# Side-chain swaps in a minibinder against ferric uptake regulation protein

The target is the ferric uptake regulation protein from unclassified Gammaproteobacteria.

Target sequence: MTENDAALKEAGLKVTHPRVRILELFQSDPKTHYNAEEVHNYLIKNNESIGLATIYRVLTQLETAGLLQKNNFDDSTSTYEIKKQHHDHLICTECGKIIEFIDEDLEVMQEKISKKHNFKLTSHVMTLFGTCSDSKCVNRKKS

Starting binder: GPPPSEADLSEEELDRALDELLSRHFQRLRRMEAAGRITHAEAHEMMEALAKKASLAGRRRLFRRLVQ

Structure prediction before any mutation:
């Protein structure tokens, strides 16, 4: 019995091959942000014949069970990542690079603002959009 | 034994049957996208909506509808 088998059972999900393989994908690189088609492509490259429909269903099930987090950074597709401690996102609008970060000064500032307005802060969501200055921005899209 | 009806399927059997049926619908959507009848974003939205419905409490009714 693997660690992922235990995580699935603890979340109230029966252990199935597609659930295990998809959860393993995200666990192997916790900074992974994949949509369903990217998951499908990854699994094909690793000789898995899990169908796209199954992947869509499993991603929904894992997100609902609290094992994955769903992000809607734009209006076109949903991406998923392993559910973990809070972090924010910085996204390059040209190449799609996604940087996860936690900035302690920013977190303190958010708490100060909440306290000033008599709020107990329970959560926040912050996504910064920009263009990376890296000359290695090789995934830049052309219109 | 006798052939199983939709009402006799276990939850696991129902989920597997739904995945097979949805795969056929997904293939249809992909063909429509390739033919230019829908955009890539529209196909994704339809696939996601179907998968979400197939994960909800009413999925036995969805299965029954899809096999008709």
């Amino acid at each position: 019995m693997t660690e992922n088998d235990a995580a699935l059972k603890e979340a109230g999900l029966k252990v199935t091959h597609p659930r295990v393989r998809i959860l393993e994908l995200f666990q192997s690189d916790p900074k992974t942000h994949y949509n369903a088609e990217e998951v499908h492509n990854y699994l094909i490259k690793n000789n898995e014949s899990i169908g796209l429909a199954t992947i869509y269903r499993v991603l929904t099930q894992l997100e609902t069970a609290g094992l994955l987090q769903k992000n809607n950074f734009d209006d076109s597709t949903s991406t998923y990542e392993i559910k973990k401690q809070h972090h924010d996102h910085l996204i390059c609008t040209e190449c799609g690079k996604i940087i996860e970060f936690i900035d302690e000064d920013l977190e303190v500032m958010q708490e100060k603002i909440s306290k000033k307005h008599n709020f107990k802060l329970t959560s926040h969501v912050m996504t910064l959009f920009g263009t990376c200055s890296d000359s290695k921005c090789v995934n830049r899209k052309k219109s | 034994g006798p052939p199983p009806s939709e009402a006799d399927l276990s939850e696991e059997e129902l989920d597997r049957a739904l995945d097979e049926l949805l795969s056929r619908h997904f293939q249809r959507l992909r063909r429509m996208e390739a033919a230019g009848r829908i955009t890539h974003a529209e196909a994704h939205e339809m696939m996601e909506a179907l998968a979400k419905k197939a994960s909800l409490a009413g999925r036995r009714r969805l299965f029954r509808r899809l096999v008709q």

All structures here are computed models, so every effect on binding is a prediction rather than a measurement.

## E12K

Predicted binding is weaker with E12K. The binder's E12, in helix 1, forms a salt bridge with K14 in a target loop. The mutant cannot be placed reliably, plausibly because the swap turns that attraction into repulsion. The starting design remains the current lead.

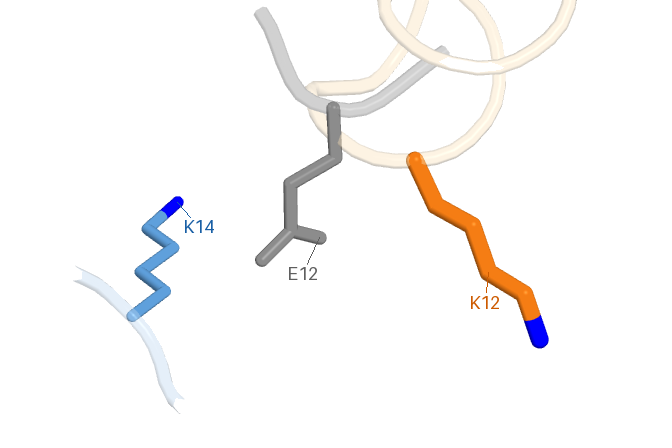
E12K near target K14, with the old side chain gray, the new one orange and target residues blue. Here and below, any dashes link polar atoms that lie close in one sampled model; only those that persist from model to model count as bonds in the text.

## H44D+E45D

H44D+E45D leaves predicted binding about the same and is not kept. In binder helix 2, D44 preserves the histidine's hydrogen bond to target Y56 and contact with T77, and adds a hydrogen bond to the backbone of S78. Position 45 makes no lasting contact either way, while binder L22 loses touch with target R57.

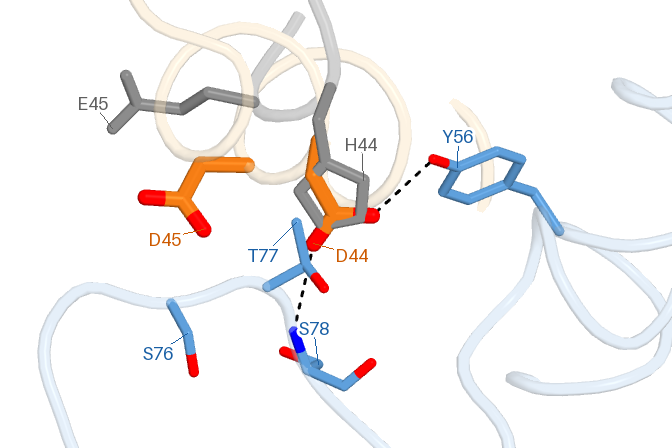
H44D+E45D with target Y56, S76, T77 and S78.

## L18F+A54I

Expected affinity hardly moves with L18F+A54I, so the current lead stands. Binder L18 only grazes target R57, whereas binder A54 rests against it and hydrogen-bonds to it through the backbone. Neither replacement engages the target. New links elsewhere, from binder E11 to target K14 and binder E48 to target Y80, may compensate.

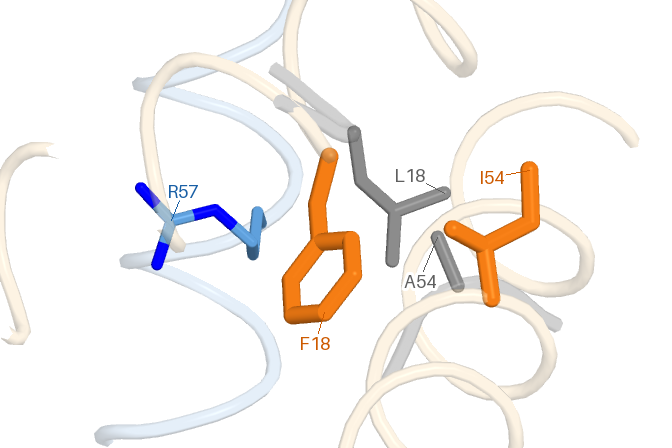
L18F+A54I with target R57.

## A51L+A54Q

The swaps A51L+A54Q are predicted to impair binding. Both alanines lie in binder helix 2 against target R57, with A51 also touching Y56. The mutant has no dependable bound model. Larger side chains may crowd this close approach, though the two effects cannot be separated.

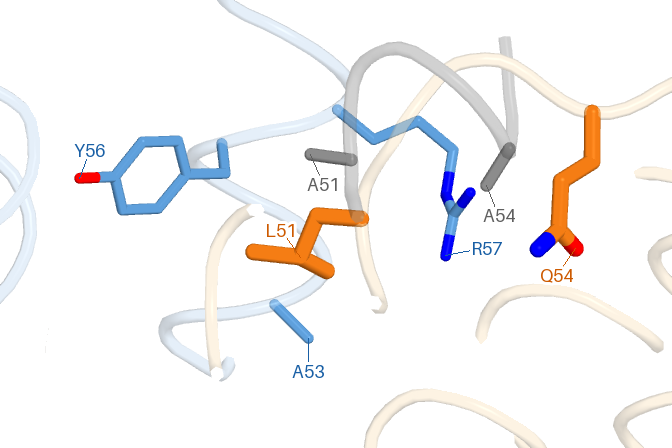
A51L+A54Q with target A53, Y56 and R57.

## L18A

L18A makes no appreciable difference to predicted binding and is set aside. Alanine skims target R57 much as leucine does, suggesting that this side chain contributes little. Binder E11 gains contacts with target K14 and R19, while binder F26, A51 and A54 each give up an interaction.

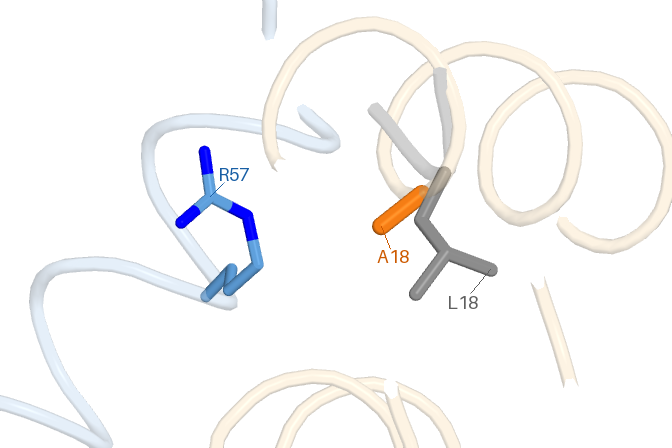
L18A with target R57.

## D19Y+F26L

D19Y+F26L is expected to reduce affinity. In binder helix 1, D19 touches target T54 and pairs with R57, while F26 lies against target L52, A53 and Y56. The mutant's placement is uncertain. Losing the charge, losing the broad phenyl surface, or both could be responsible.

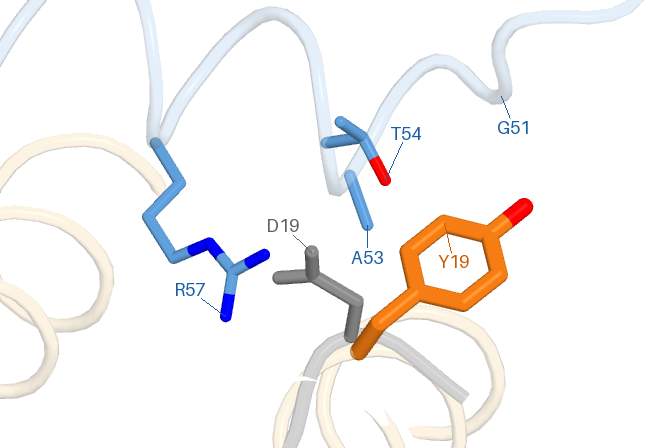
D19Y with target G51, A53, T54 and R57.

## L22F+R30S

With L22F+R30S, predicted binding is weaker. Binder L22 leans on target R57, and binder R30 forms a salt bridge with target E37. Serine cannot replace that bridge, and phenylalanine may be too bulky, but the modeling yields no trustworthy complex to distinguish these explanations.

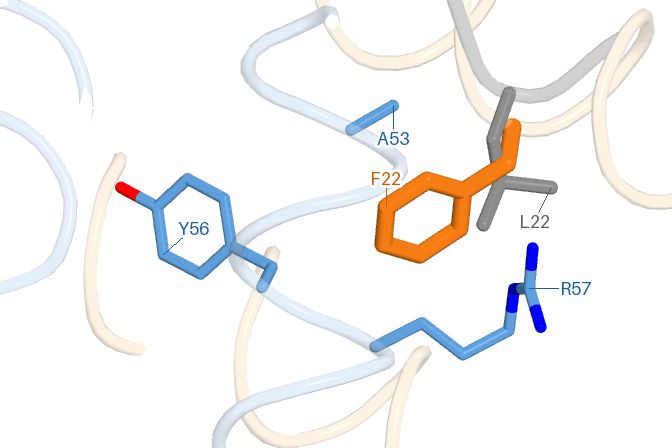
L22F with target A53, Y56 and R57.

## L18D+D19T+A51W

The triple mutant L18D+D19T+A51W is predicted to impair binding. It moves an acid to the binder's marginal position 18, removes the one that pairs with target R57, and puts tryptophan where alanine fits against target Y56 and R57. No convincing bound arrangement emerges; lost charge pairing and crowding are both plausible causes.

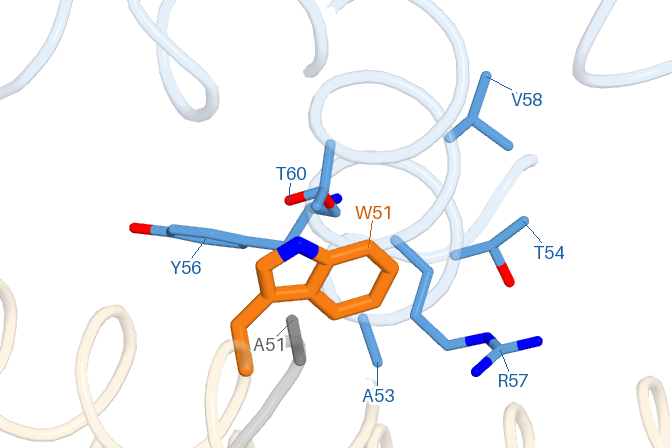
A51W, laid onto the earlier design's pose, with target Y56, R57 and their neighbors.

## H44D+E48I

Predicted binding is much stronger with H44D+E48I, which becomes the current lead. Binder D44 again hydrogen-bonds to target Y56 and the S78 backbone. I48 keeps the glutamate's contact with Y56 but gives up its salt bridge to target K70 and hydrogen bond to S78. Binder L22 and A54 also lose interactions with target R57.

A nonpolar side chain may suit the tyrosine ring better than a carboxylate, which is costly to strip of water. H44D brings no gain when paired with E45D, hinting that I48 matters, but E48I is never tested alone and the credit belongs to the pair.

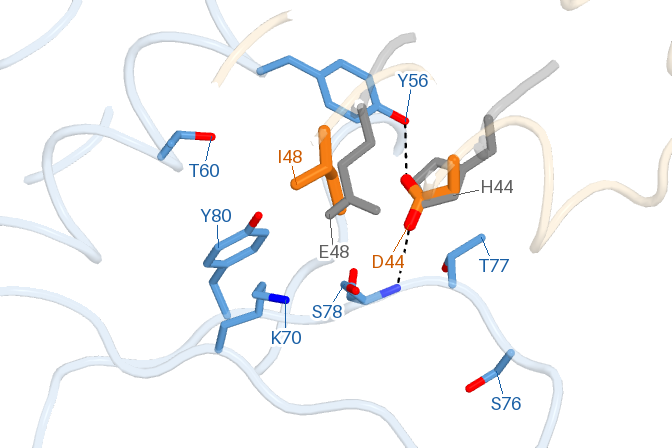
H44D+E48I with target Y56, K70, T77, S78 and nearby residues.

## D19H+K52A

D19H+K52A is expected to reduce affinity relative to the new lead. Binder H19 still contacts target A53 and hydrogen-bonds to T54, but the salt bridge to R57 becomes a hydrogen bond. Trimming binder K52 nearly removes its contact with target T60. Either loss could matter. Elsewhere, binder D15 sits less snugly against R57, and binder M47 reaches target L52.

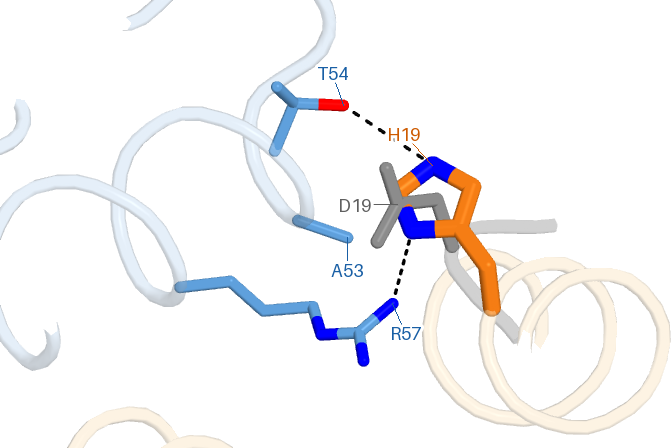
D19H with target A53, T54 and R57.

## D19A

On its own, D19A is predicted to impair binding severely, and the mutant finds no reliable position on the target. Alanine can provide neither the hydrogen bond to target T54 nor the salt bridge to R57. This single swap suggests that the binder's aspartate is an anchor, consistent with the setbacks in the other mutants that replace it.

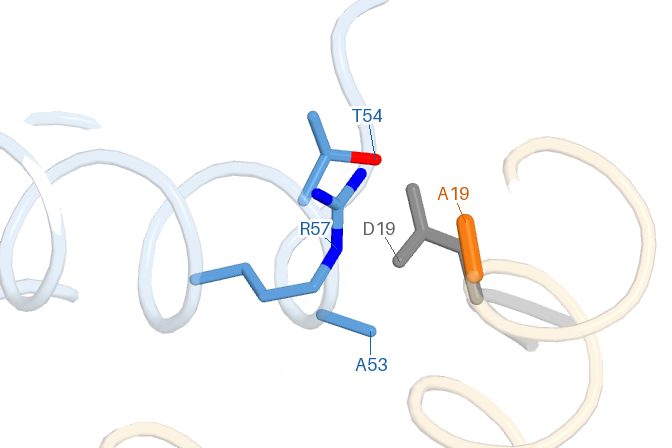
D19A, laid onto the earlier design's pose, with target A53, T54 and R57.

## M47R

M47R is expected to enhance affinity and is carried forward. In binder helix 2, methionine and arginine both lie against target Y56, so the contacts do not explain the gain. Arginine can interact favorably with an aromatic ring, but that remains a conjecture here.

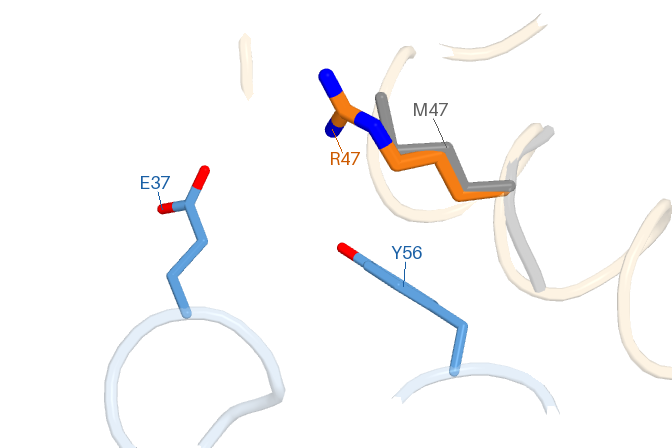
M47R with target E37 and Y56.

## S55V

Predicted binding is stronger again with S55V, and this mutant takes over as the current lead. The binder's serine only brushes target R57, T60 and Q61, whereas valine settles against T60 and Q61. Its small nonpolar branch probably fills space along the target helix. Binder E11 and D19 also draw closer to target K14 and R57, respectively.

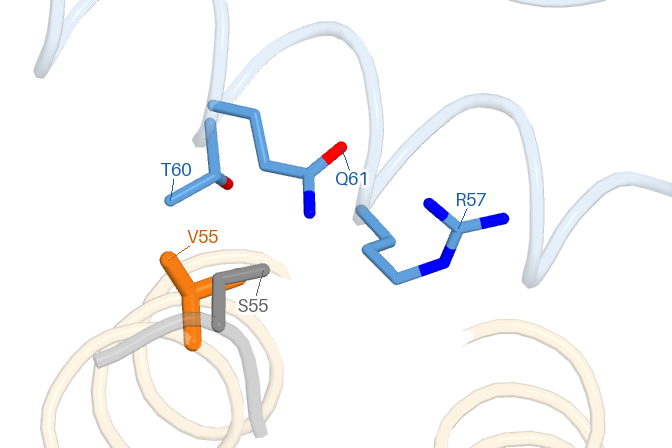
S55V with target R57, T60 and Q61.

## R47W+K52N+V55F

R47W+K52N+V55F is expected to reduce affinity sharply. These swaps alter the binder residues that meet target Y56, T60 and Q61, and the complex can no longer be modeled with confidence. The aromatic rings may overfill the interface, and asparagine may fall short of T60, but no swap can be singled out.

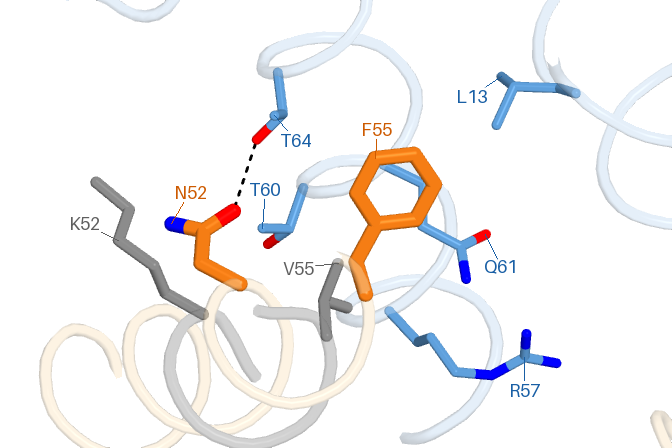
K52N+V55F with target R57, T60, Q61 and surrounding residues.

## H40Y

Predicted binding is essentially unchanged by H40Y, which is not adopted. Tyrosine keeps the binder histidine's hydrogen bond to target E37 and adds contact with T77. That extra touch on the target loop apparently counts for little.

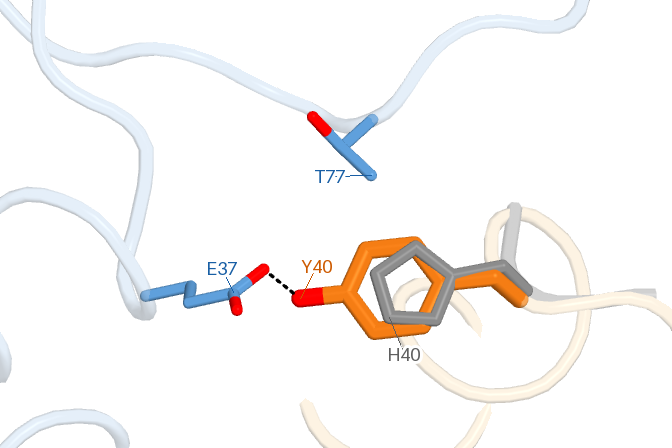
H40Y with target E37 and T77.

## R30K+H40Y+A41S

The combination R30K+H40Y+A41S has little effect on expected affinity, so the current lead stays. Binder R30 has by now lost steady contact with the target, and lysine does not restore it. Y40 behaves as before, and S41 trades alanine's fit against target S76 for glancing contact with D75, S76 and T77.

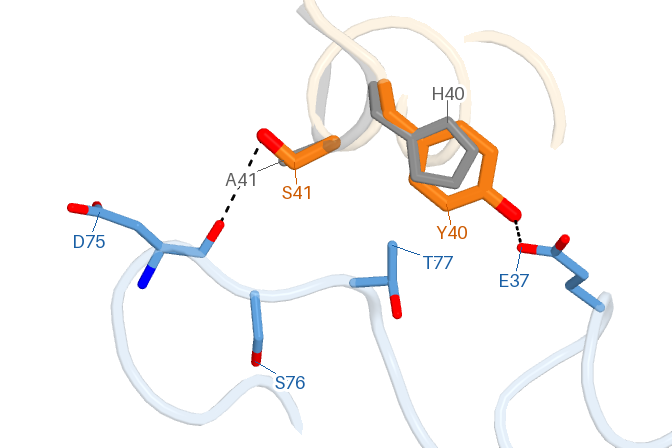
H40Y+A41S with target E37, D75, S76 and T77.

## D44L+A51E+L56F

Predicted binding is far weaker for D44L+A51E+L56F, with no credible docked structure. Leucine cannot make binder D44's hydrogen bonds to target Y56 and S78, and glutamate brings bulk and charge to where binder A51 meets Y56. Binder L56 has no regular target contact, making the first two swaps the likelier, though unproven, causes.

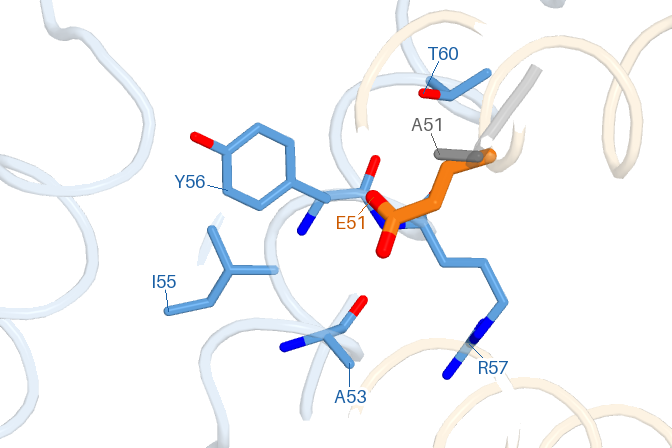
A51E, laid onto the earlier design's pose, with target Y56, R57 and neighboring residues.

## F26W

F26W is predicted to impair binding substantially. The tryptophan keeps the binder phenylalanine's contacts with target A53 and Y56 and also reaches L52, so the contacts alone do not account for the drop. The larger ring may strain the fit.

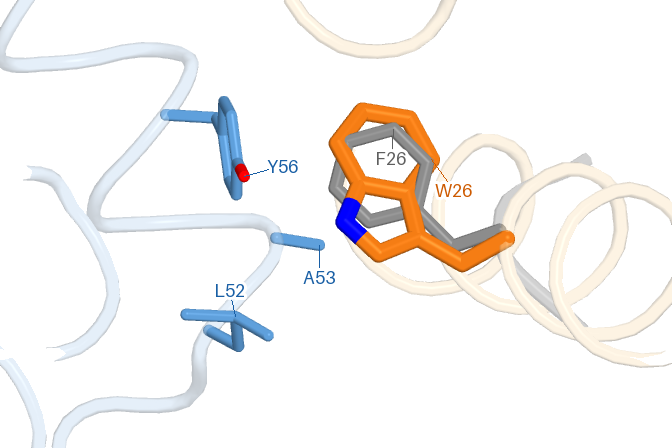
F26W with target L52, A53 and Y56.

## D15E+S23E+R59S

D15E+S23E+R59S is predicted to improve binding and is kept. Binder E15 retains the aspartate's salt bridges to target R19 and R57, position 23 still only grazes target A53, and loop position 59 stays out of steady contact. The contacts therefore offer no explanation. A more negative binder may better complement this basic surface, but the individual contributions are unresolved.

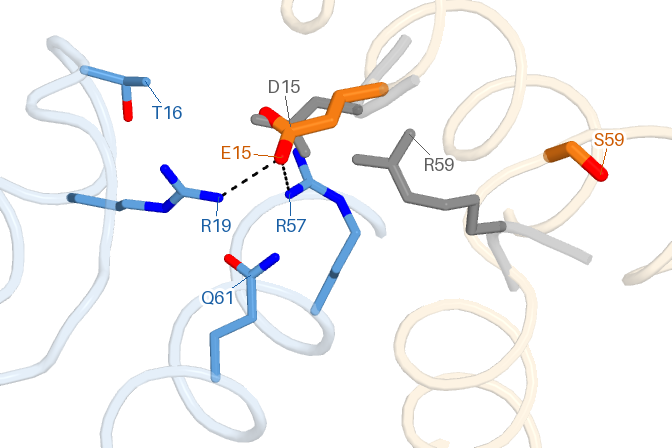
D15E+R59S with target T16, R19, R57 and Q61.

## What this target wants from a binder

The best design carries D15E+S23E+H44D+M47R+E48I+S55V+R59S. Its interface is modeled with confidence, and its predicted binding is much stronger than that of the starting design.

Final binder: GPPPSEADLSEEELERALDELLERHFQRLRRMEAAGRITHAEADEMRIALAKKAVLAGSRRLFRRLVQ

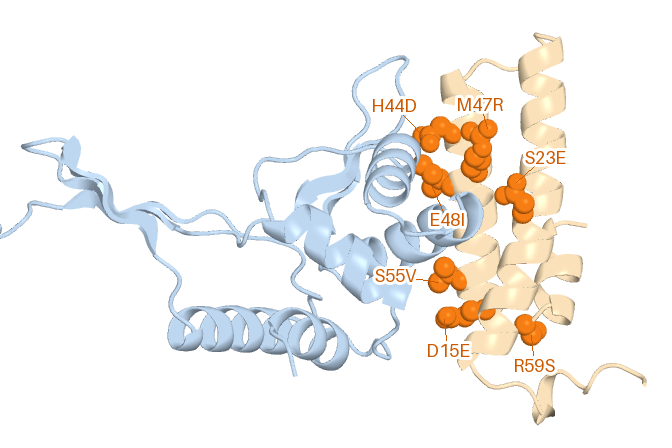
The final complex, with the target pale blue, the binder pale orange and side chains that differ from the start as orange spheres.

The predictions favor acidic residues along binder helix 1, facing target K14, R19 and R57. D19 has the clearest support, bridging to target R57 and hydrogen-bonding to T54. Binder E11 and E15 extend this charge pairing, and position 12 does better as glutamate than as lysine.

Around target Y56, the models favor a closely fitted cluster of binder side chains: phenylalanine at 26, arginine at 47, isoleucine at 48 and alanine at 51. A hydrogen-bonding residue at binder position 44, here aspartate, links Y56 with the target loop at S78. Farther along helix 2, valine at 55 suits target T60 and Q61, with binder K52 alongside. Binder positions 18, 40 and 41 appear more tolerant.

The predictions argue against removing the acid at binder position 19, reversing the charge at 12, or enlarging F26 to tryptophan. Larger residues at 51 and an aromatic ring at 55 also look risky, although that evidence comes only from combined swaps. Added contact does not by itself improve predicted binding; matching charge and side-chain size is the better guide.